A binder at this site has to cover greasy methionine, leucine and isoleucine side chains while accommodating the acidic groups and exposed strand backbone beside them. The target is a DUF2442 domain-containing protein from Alphaproteobacteria, and the binder is a nanobody. All structures and binding effects described here are computed, and none has been measured.

Target: MIDVVKVLWVQPAGARRLRVRFSNGREGICDLSEMIGRDTPMLAPLADPGFFARAFVQMGTIAWPNGFDIDAIALHDEMLDAGRLEPALGGT

Starting nanobody: QVQLVESGGGLVQPGGSLRLSCAASGSIISEKAMGWYRQAPGKQRELVAHIAVNGRTRYADSVKGRFTISRDNAKNTVYLQMNSLKPEDTAVYYCNEREVIRRGRIIAYAESEDSWGQGTQVTVSS

Predicted starting complex, target first:
């Protein structure tokens, strides 16, 4: 059935990569290079590694100080389909 | 130009209720993701409620279960029903369009910088 997936935790894992833990216990590294590398002016600040590293959790999503955020469900599904998520350790 | 006008704020006692309205012109809100934000003195503006084009809603943990975002497409208006208000809900409340960015399967949102209105003050005090 439908699980409402939320981001619980985010940590920088490179200039355009984040380690992400979801509410269903899955964890992995997402690579946002393709998204950031497109010519979208609203994404331009994320090309700066210092600003990119200031990602934080807001409303169960990954957010940045300029108000940009990423939908957690869509991110989770993309990472799952790409084989980038590990099962939860120990029991979920 | 998009214009967003917030109204419905006021002074209420703890436990009270208010319904905020956000009237839009120059944009069709049924085609947009929308958000309610608040800014308390000395704090950064924070997103408290979001409604996607498909009607799916999200809330900050601090307001979940107490606030409800909705919209009336016929009136081109977004609402925030606020129940069980607490002193920490005191802030100026703003609505804004949430610009949608799609890249592959990733969906992202950004604030529309040119559509902020004056906001509406909510004060929760005994």
């Amino acid at each position: 059935m439908i699980d409402v997936v939320k981001v619980l935790w985010v940590q920088p894992a490179g200039a355009r990569r984040l380690r992400v833990r979801f509410s269903n216990g899955r964890e992995g590294i997402c690579d946002l290079s393709e998204m950031i590398g497109r010519d979208t002016p609203m994404l331009a600040p994320l090309a700066d590694p210092g600003f990119f590293a200031r990602a934080f959790v807001q409303m169960g999503t990954i957010a940045w100080p300029n108000g940009f955020d990423i939908d957690a469900i869509a991110l989770h599904d993309e990472m799952l389909d790409a084989g980038r998520l590990e099962p939860a350790l120990g029991g979920t | 130009q998009v214009q967003l006008v917030e109204s419905g704020g006021g002074l209420v006692q703890p436990g009270g209720s208010l319904r905020l309205s956000c009237a839009a012109s120059g944009s069709i809100i049924s085609e947009k993701a929308m958000g309610w934000y608040r800014q308390a003195p000395g704090k950064q503006r924070e997103l408290v409620a979001h409604i996607a084009v498909n009607g799916r809603t999200r809330y900050a943990d601090s307001v979940k279960g107490r606030f409800t975002i909705s919209r009336d497409n016929a009136k081109n208006t977004v609402y925030l029903q606020m129940n069980s208000l607490k002193p920490e809900d005191t802030a100026v409340y703003y609505c804004n369009e949430r610009e949608v960015i799609r890249r592959g399967r990733i969906i992202a949102y950004a604030e529309s910088e040119d559509s902020w209105g004056q906001g509406t003050q909510v004060t929760v005090s005994s």

Numbering runs sequentially along each chain, without an antibody scheme. Swaps are always in the binder, and each variant is compared with the baseline, the best design up to that point. At the start, the binder's CDR3 loop makes most of the contacts. Its I107 and Y109 pair backbone to backbone with target D71 and D69, while its R98 and R105 form salt bridges with target D69 and D81.

Y109L, in CDR3, ranks far worse. The tyrosine's backbone hydrogen-bonds to target D69, but with leucine there is no reliable pose to inspect. Leucine has the same backbone atoms, so the side chain presumably helps hold this stretch in place.

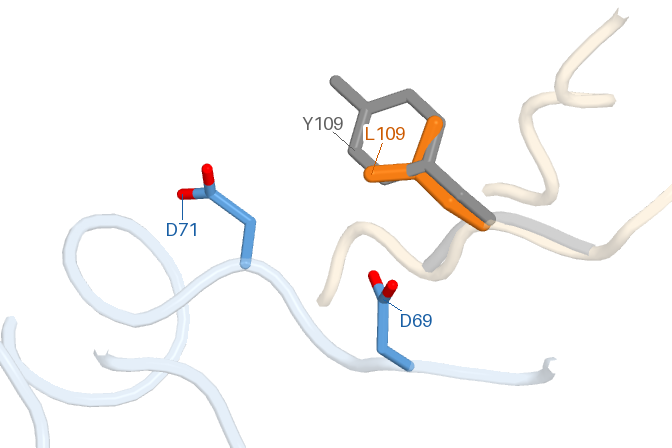
Y109L beside target D69 and D71, with the old side chain gray, the new one orange and target residues blue. Each close-up shows one of several predicted models, with close polar atoms joined by dashes; the text counts only contacts that most of the models share.

A108F, also in CDR3, is predicted to bind more tightly. Alanine touches only target F68 and I70, whereas phenylalanine keeps I70 and reaches M35, L43, L46 and W64. The ring appears to fill a hydrophobic pocket that a methyl group leaves mostly empty. Binder Y109 also gains a hydrogen bond to target D71, although binder I101 and A110 each lose a contact. This becomes the baseline.

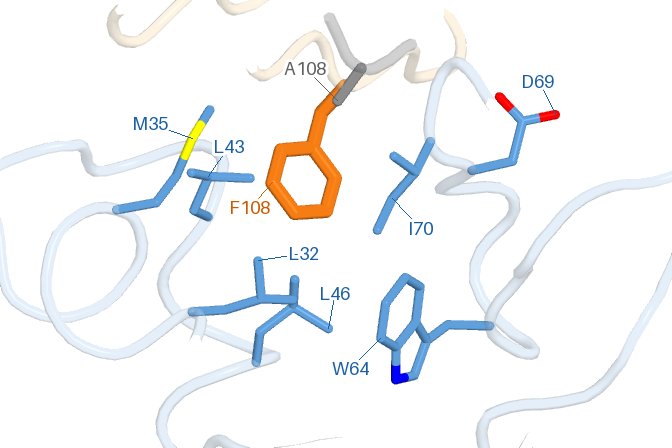
A108F among target M35, L43, L46, W64 and I70.

I106L leaves predicted binding unchanged. Isoleucine at this CDR3 position rests against target M35, L75 and E78, and leucine retains the latter two. Either branching pattern seems to cover the helix adequately. The baseline keeps isoleucine.

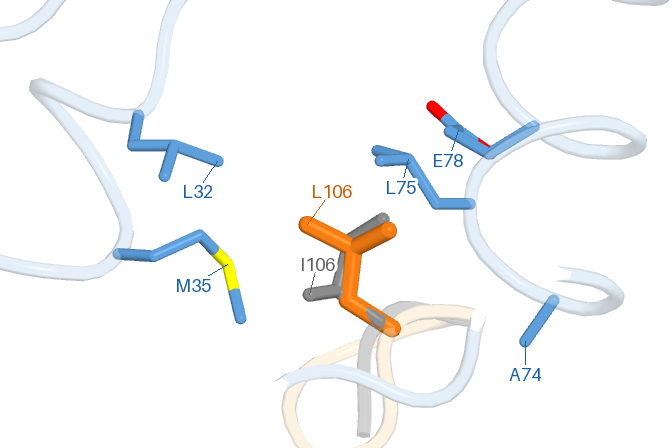
I106L near target M35, L75 and E78.

A110G ranks about level with the baseline. The CDR3 alanine lies against target F68, while glycine only grazes M42, G67 and F68. The methyl group apparently contributes little, and the swap is not kept.

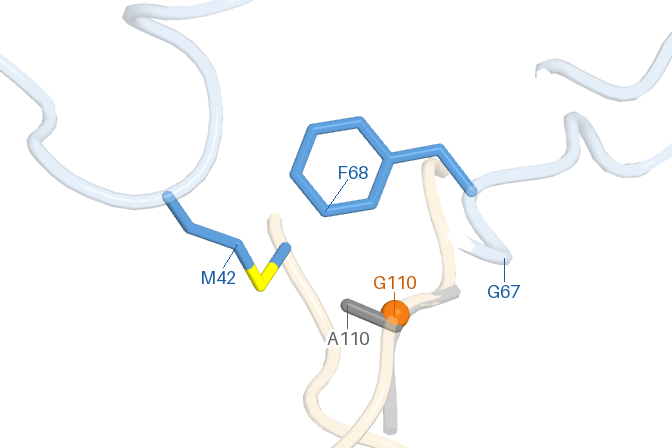
A110G with target M42, G67 and F68.

With R56Y + R103Y + I106L, predicted affinity hardly moves. In CDR2, Y56 adds target V4 to the arginine's contact with I73. In CDR3, Y103 trades a hydrogen bond to target T40 for packing against E34 and R38, and L106 again loses target M35. Gains and losses may cancel, and none of the swaps is retained.

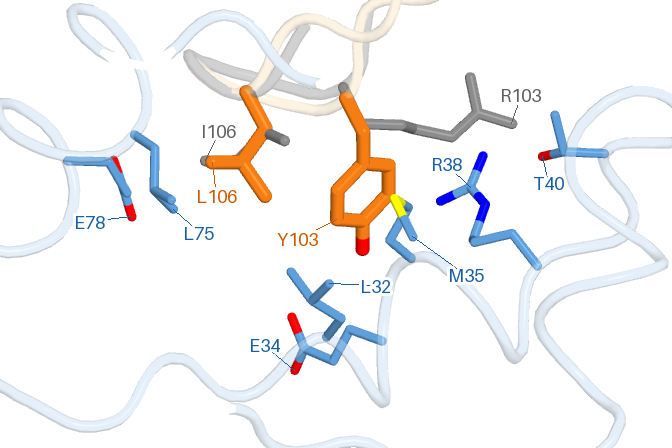
R103Y and I106L with target E34, M35, R38, T40, L75 and E78.

Y109W makes the modelled interaction much weaker. Tryptophan preserves the backbone bond to target D69 and the packing on D69 and D71, but loses the tyrosine's hydrogen bond to D71. A larger aromatic ring seems a poor substitute for a well-placed hydroxyl next to this acid.

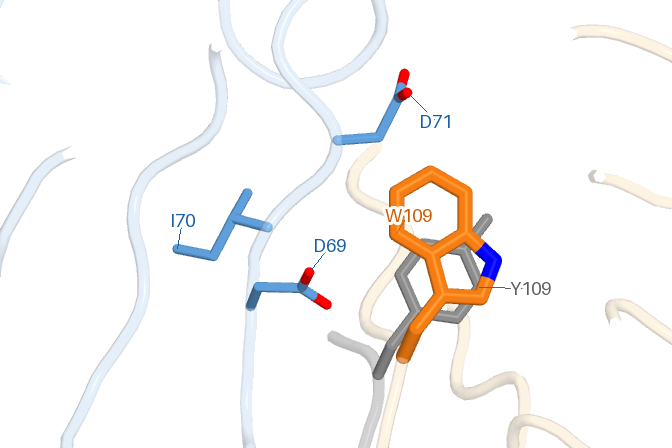
Y109W alongside target D69, I70 and D71.

A110M has no clear effect on predicted binding. Methionine keeps the alanine's contact with target F68 and adds M42. Since neither shrinking nor lengthening this side chain registers, the position looks tolerant, and alanine stays.

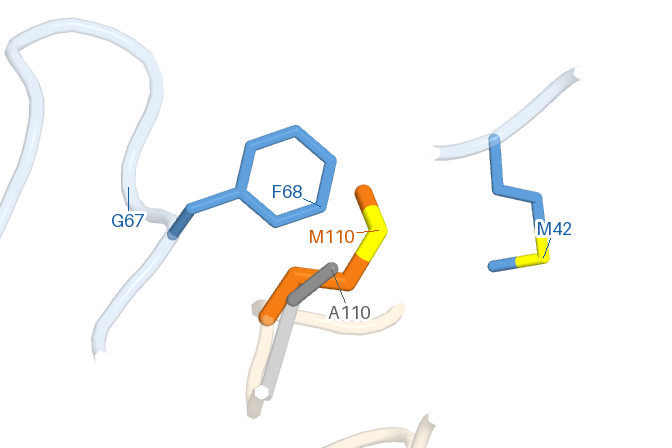
A110M next to target M42, G67 and F68.

A52S + R103Y + F108I ranks about the same as the baseline. Position 52, in CDR2, makes no lasting target contact with either residue. Y103 hydrogen-bonds to target E34, replacing the arginine's bond to T40. I108 gives up target L46 and W64, picks up F68, and holds M35, L43 and I70. An aliphatic group may therefore serve in the pocket, though the other swaps could mask a cost. The baseline stands.

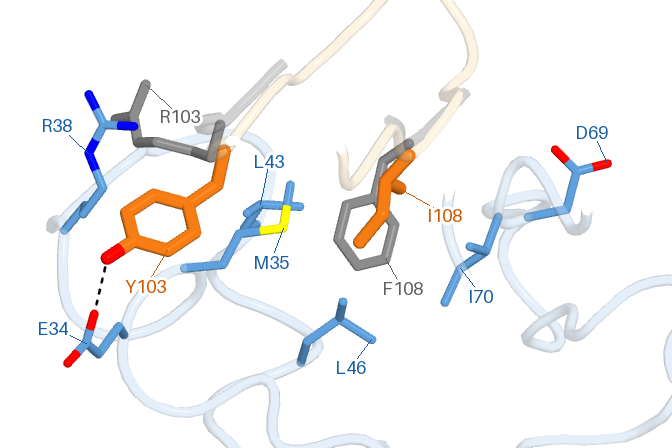
F108I and R103Y with target E34, M35, R38, L43, L46 and I70.

F108W is predicted to bind more weakly. Tryptophan contacts much the same pocket as phenylalanine, exchanging target M35 for L32, but binder Y109 loses its hydrogen bond to target D71. The indole may be bulky enough to displace the adjoining stretch of loop.

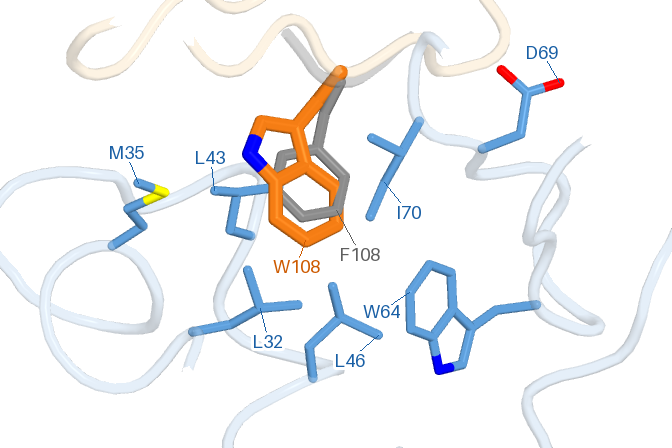
F108W among target L32, M35, L43, L46, W64 and I70.

For I106A, predicted affinity is lower. Alanine still touches target M35 but no longer reaches L75 or E78. Leucine kept those two at no cost, which suggests that covering the helix is the useful job of this side chain.

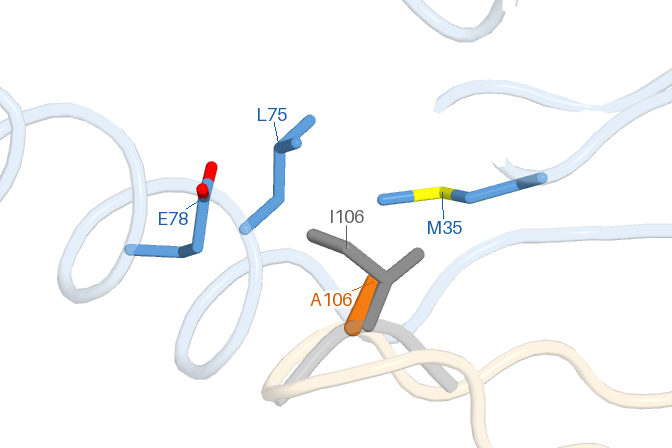
I106A with target M35, L75 and E78.

R58M, in CDR2, sharply reduces predicted binding. In the baseline, the arginine leans on target M59 and forms a salt bridge with D69, and methionine keeps only the packing. Binder R56 also loses target I73, and binder Y109 loses its side-chain contacts with target D71. The penalty may reflect this wider disturbance, so it cannot be assigned to the salt bridge alone.

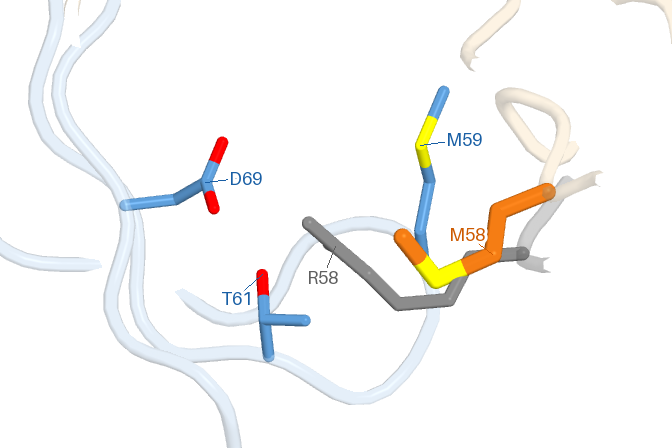
R58M near target M59, T61 and D69.

R58I + Y59R + R102S ranks far below the baseline. I58 has no salt bridge to target D69 and scarcely reaches target M59. Binder positions 59 and 102 only brush the target before and after, while binder R103 loses its hydrogen bond to target T40. Position 58 shows the largest direct change, but its share of the loss is not isolated.

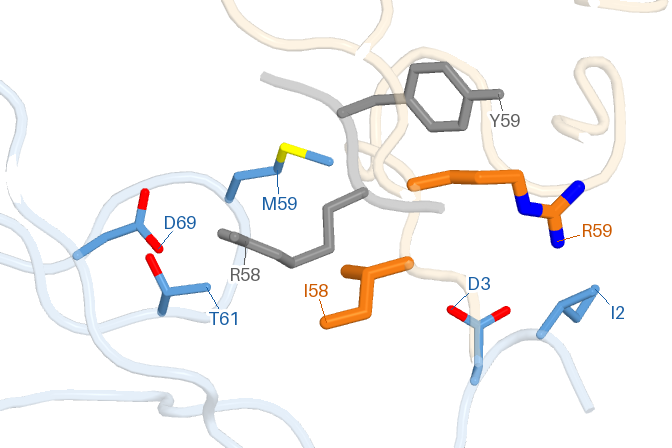
R58I and Y59R with target I2, D3, M59, T61 and D69.

With A52S + R56Y + F108I, the modelled interaction gets stronger. S52 again makes no lasting contact, Y56 spans target V4 and I73 where arginine touched only I73, and I108 sits against target M35, L43, F68 and I70. Binder I101 gains target M35 and T40, and binder A60 gains target M59, while binder R103 and R105 each lose a contact. Broader hydrophobic coverage is a plausible explanation, but each swap has already appeared in a neutral combination, so the credit belongs to the set. All three enter the baseline.

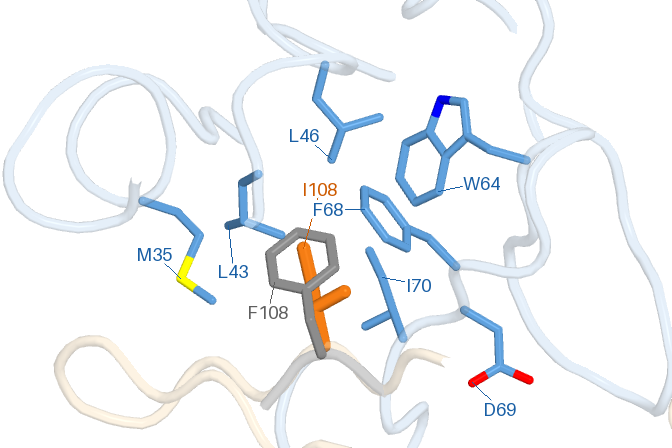
F108I among target M35, L43, L46, W64, F68 and I70.

I106L, on this new background, leaves predicted affinity essentially where it is. Leucine now matches all of the isoleucine's contacts, with target M35, L75 and E78. The two isomers look interchangeable here, and isoleucine remains.

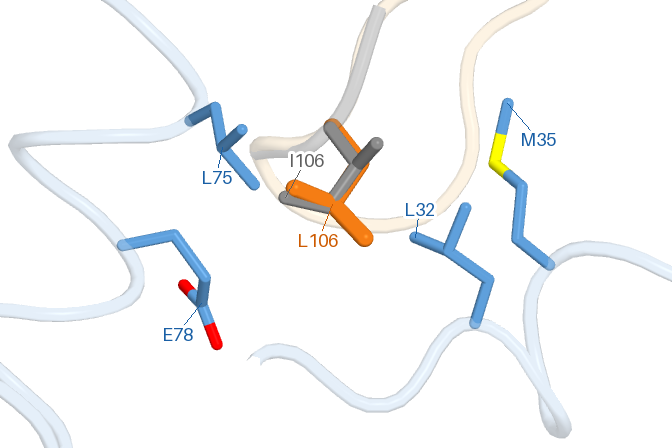
I106L with target L32, M35, L75 and E78.

R58G ranks about even with the baseline. Glycine loses the salt bridge to target D69 and most of the contact with target M59, while binder H50 picks up that methionine and binder Y109 gains packing on target D69. The salt bridge thus appears dispensable in this background. Neighbours may compensate when the side chain is absent, though the contacts do not settle why methionine fared so differently. Arginine stays.

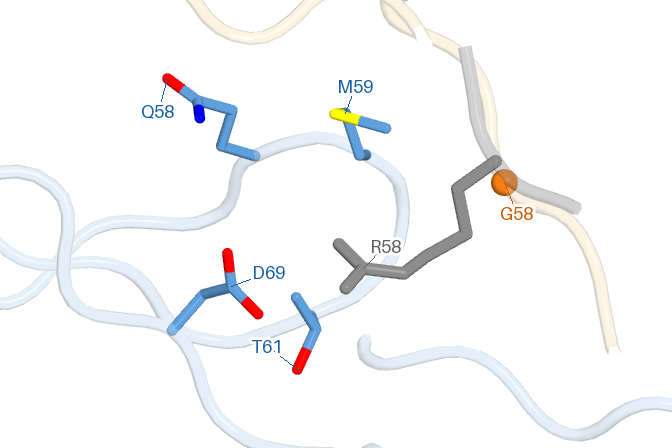
R58G near target Q58, M59, T61 and D69.

Y56I + I106T + I108V is predicted to bind far more weakly. I56 keeps target V4 but loses I73, T106 hydrogen-bonds to target E78 but loses L75, and V108 no longer reaches target I70. Each smaller side chain gives up a hydrophobic partner, and the new hydrogen bond apparently cannot make up for the combined loss.

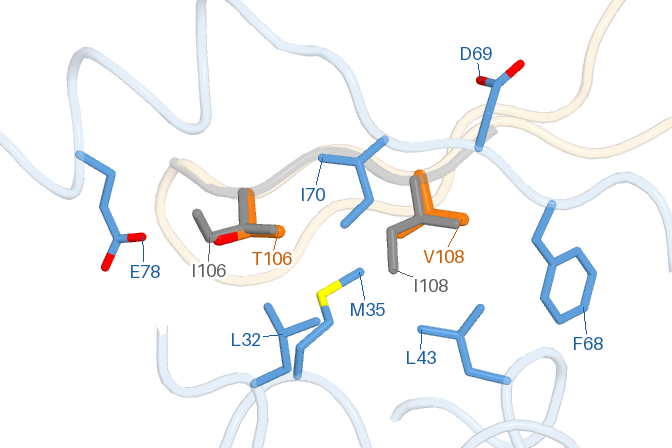
I108V and I106T with target M35, L43, F68, I70 and E78.

S112G improves predicted binding and joins the baseline. Neither residue at this CDR3 position stays in contact with the target, and the only contact gained is between binder R105 and target D77. Glycine might let the loop settle more comfortably, but the contacts do not really explain the result.

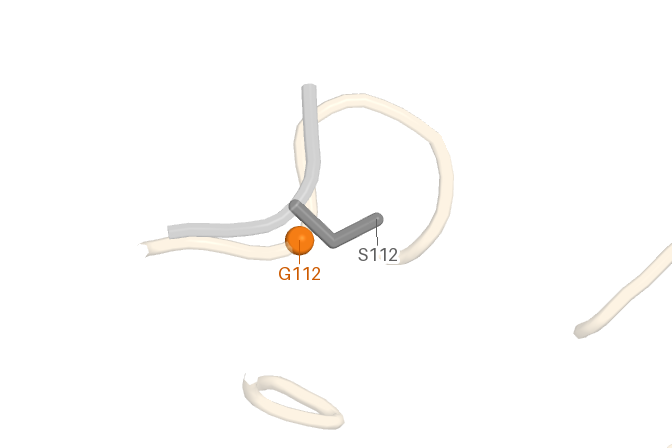
S112G, with no target residue close enough to be drawn.

Y109F ranks much worse and yields no dependable pose. The tyrosine bonds to target D69 through its backbone and both packs against and hydrogen-bonds to D71. Phenylalanine differs only in lacking the hydroxyl, which points to that group as important for seating the loop.

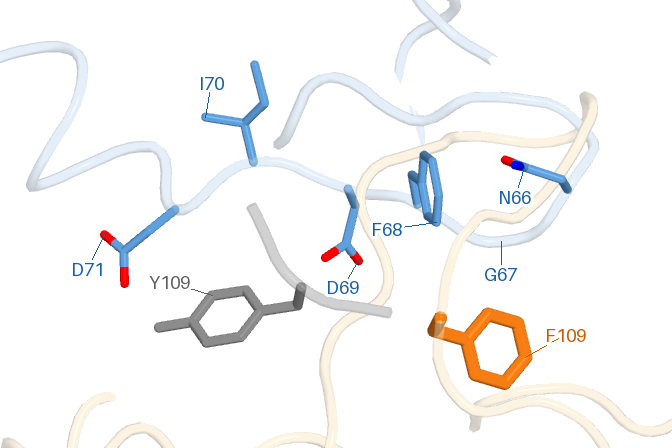
Y109F laid onto the baseline's pose, with target G67, F68, D69, I70 and D71.

R105K, in CDR3, makes little difference to predicted affinity. Lysine preserves the arginine's salt bridge to target D81 and its contact with E78, dropping only D77. Either cation seems to suit this acidic helix face, and the baseline keeps arginine.

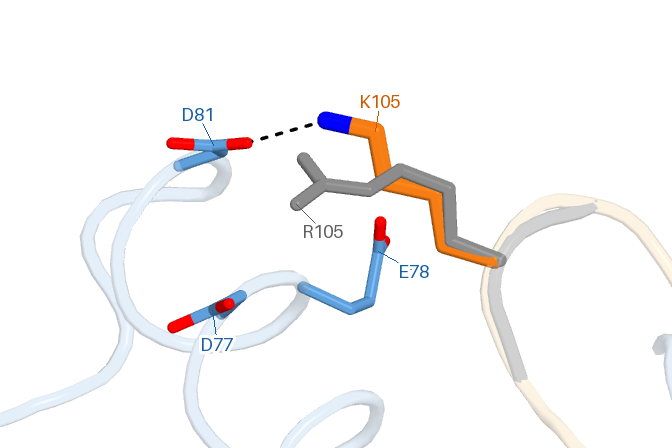
R105K beside target D77, E78 and D81.

The best design carries A52S + R56Y + A108I + S112G. It ranks far better than the start, and its predicted interface is confident.

Final nanobody: QVQLVESGGGLVQPGGSLRLSCAASGSIISEKAMGWYRQAPGKQRELVAHISVNGYTRYADSVKGRFTISRDNAKNTVYLQMNSLKPEDTAVYYCNEREVIRRGRIIIYAEGEDSWGQGTQVTVSS

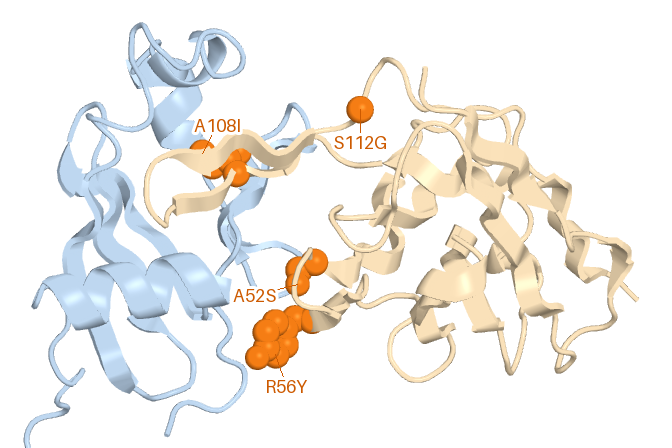
The final complex, with the target pale blue, the binder pale orange and the side chains that differ from the start as orange spheres.

The predictions favor a CDR3 that pairs its backbone with target D69 and D71, with tyrosine at binder position 109. Leucine, phenylalanine and tryptophan are all best avoided there. Binder position 108 needs a substantial hydrophobe for the pocket around target M35, L43 and I70: phenylalanine works, as does isoleucine alongside its companion swaps, while alanine appears too small and tryptophan too large. At binder 106, isoleucine or leucine covers target L75 and E78, and alanine falls short.

Around this core, the predictions accept arginine or lysine at binder 105, facing target D81, and tyrosine at binder 56, across target V4 and I73. Binder 58 tolerates arginine or glycine, whereas both variants with a hydrophobic replacement rank poorly. Binder 110 is permissive, and glycine is preferred to serine at binder 112. Shrinking the side chains at binder 56, 106 and 108 together is strongly disfavored.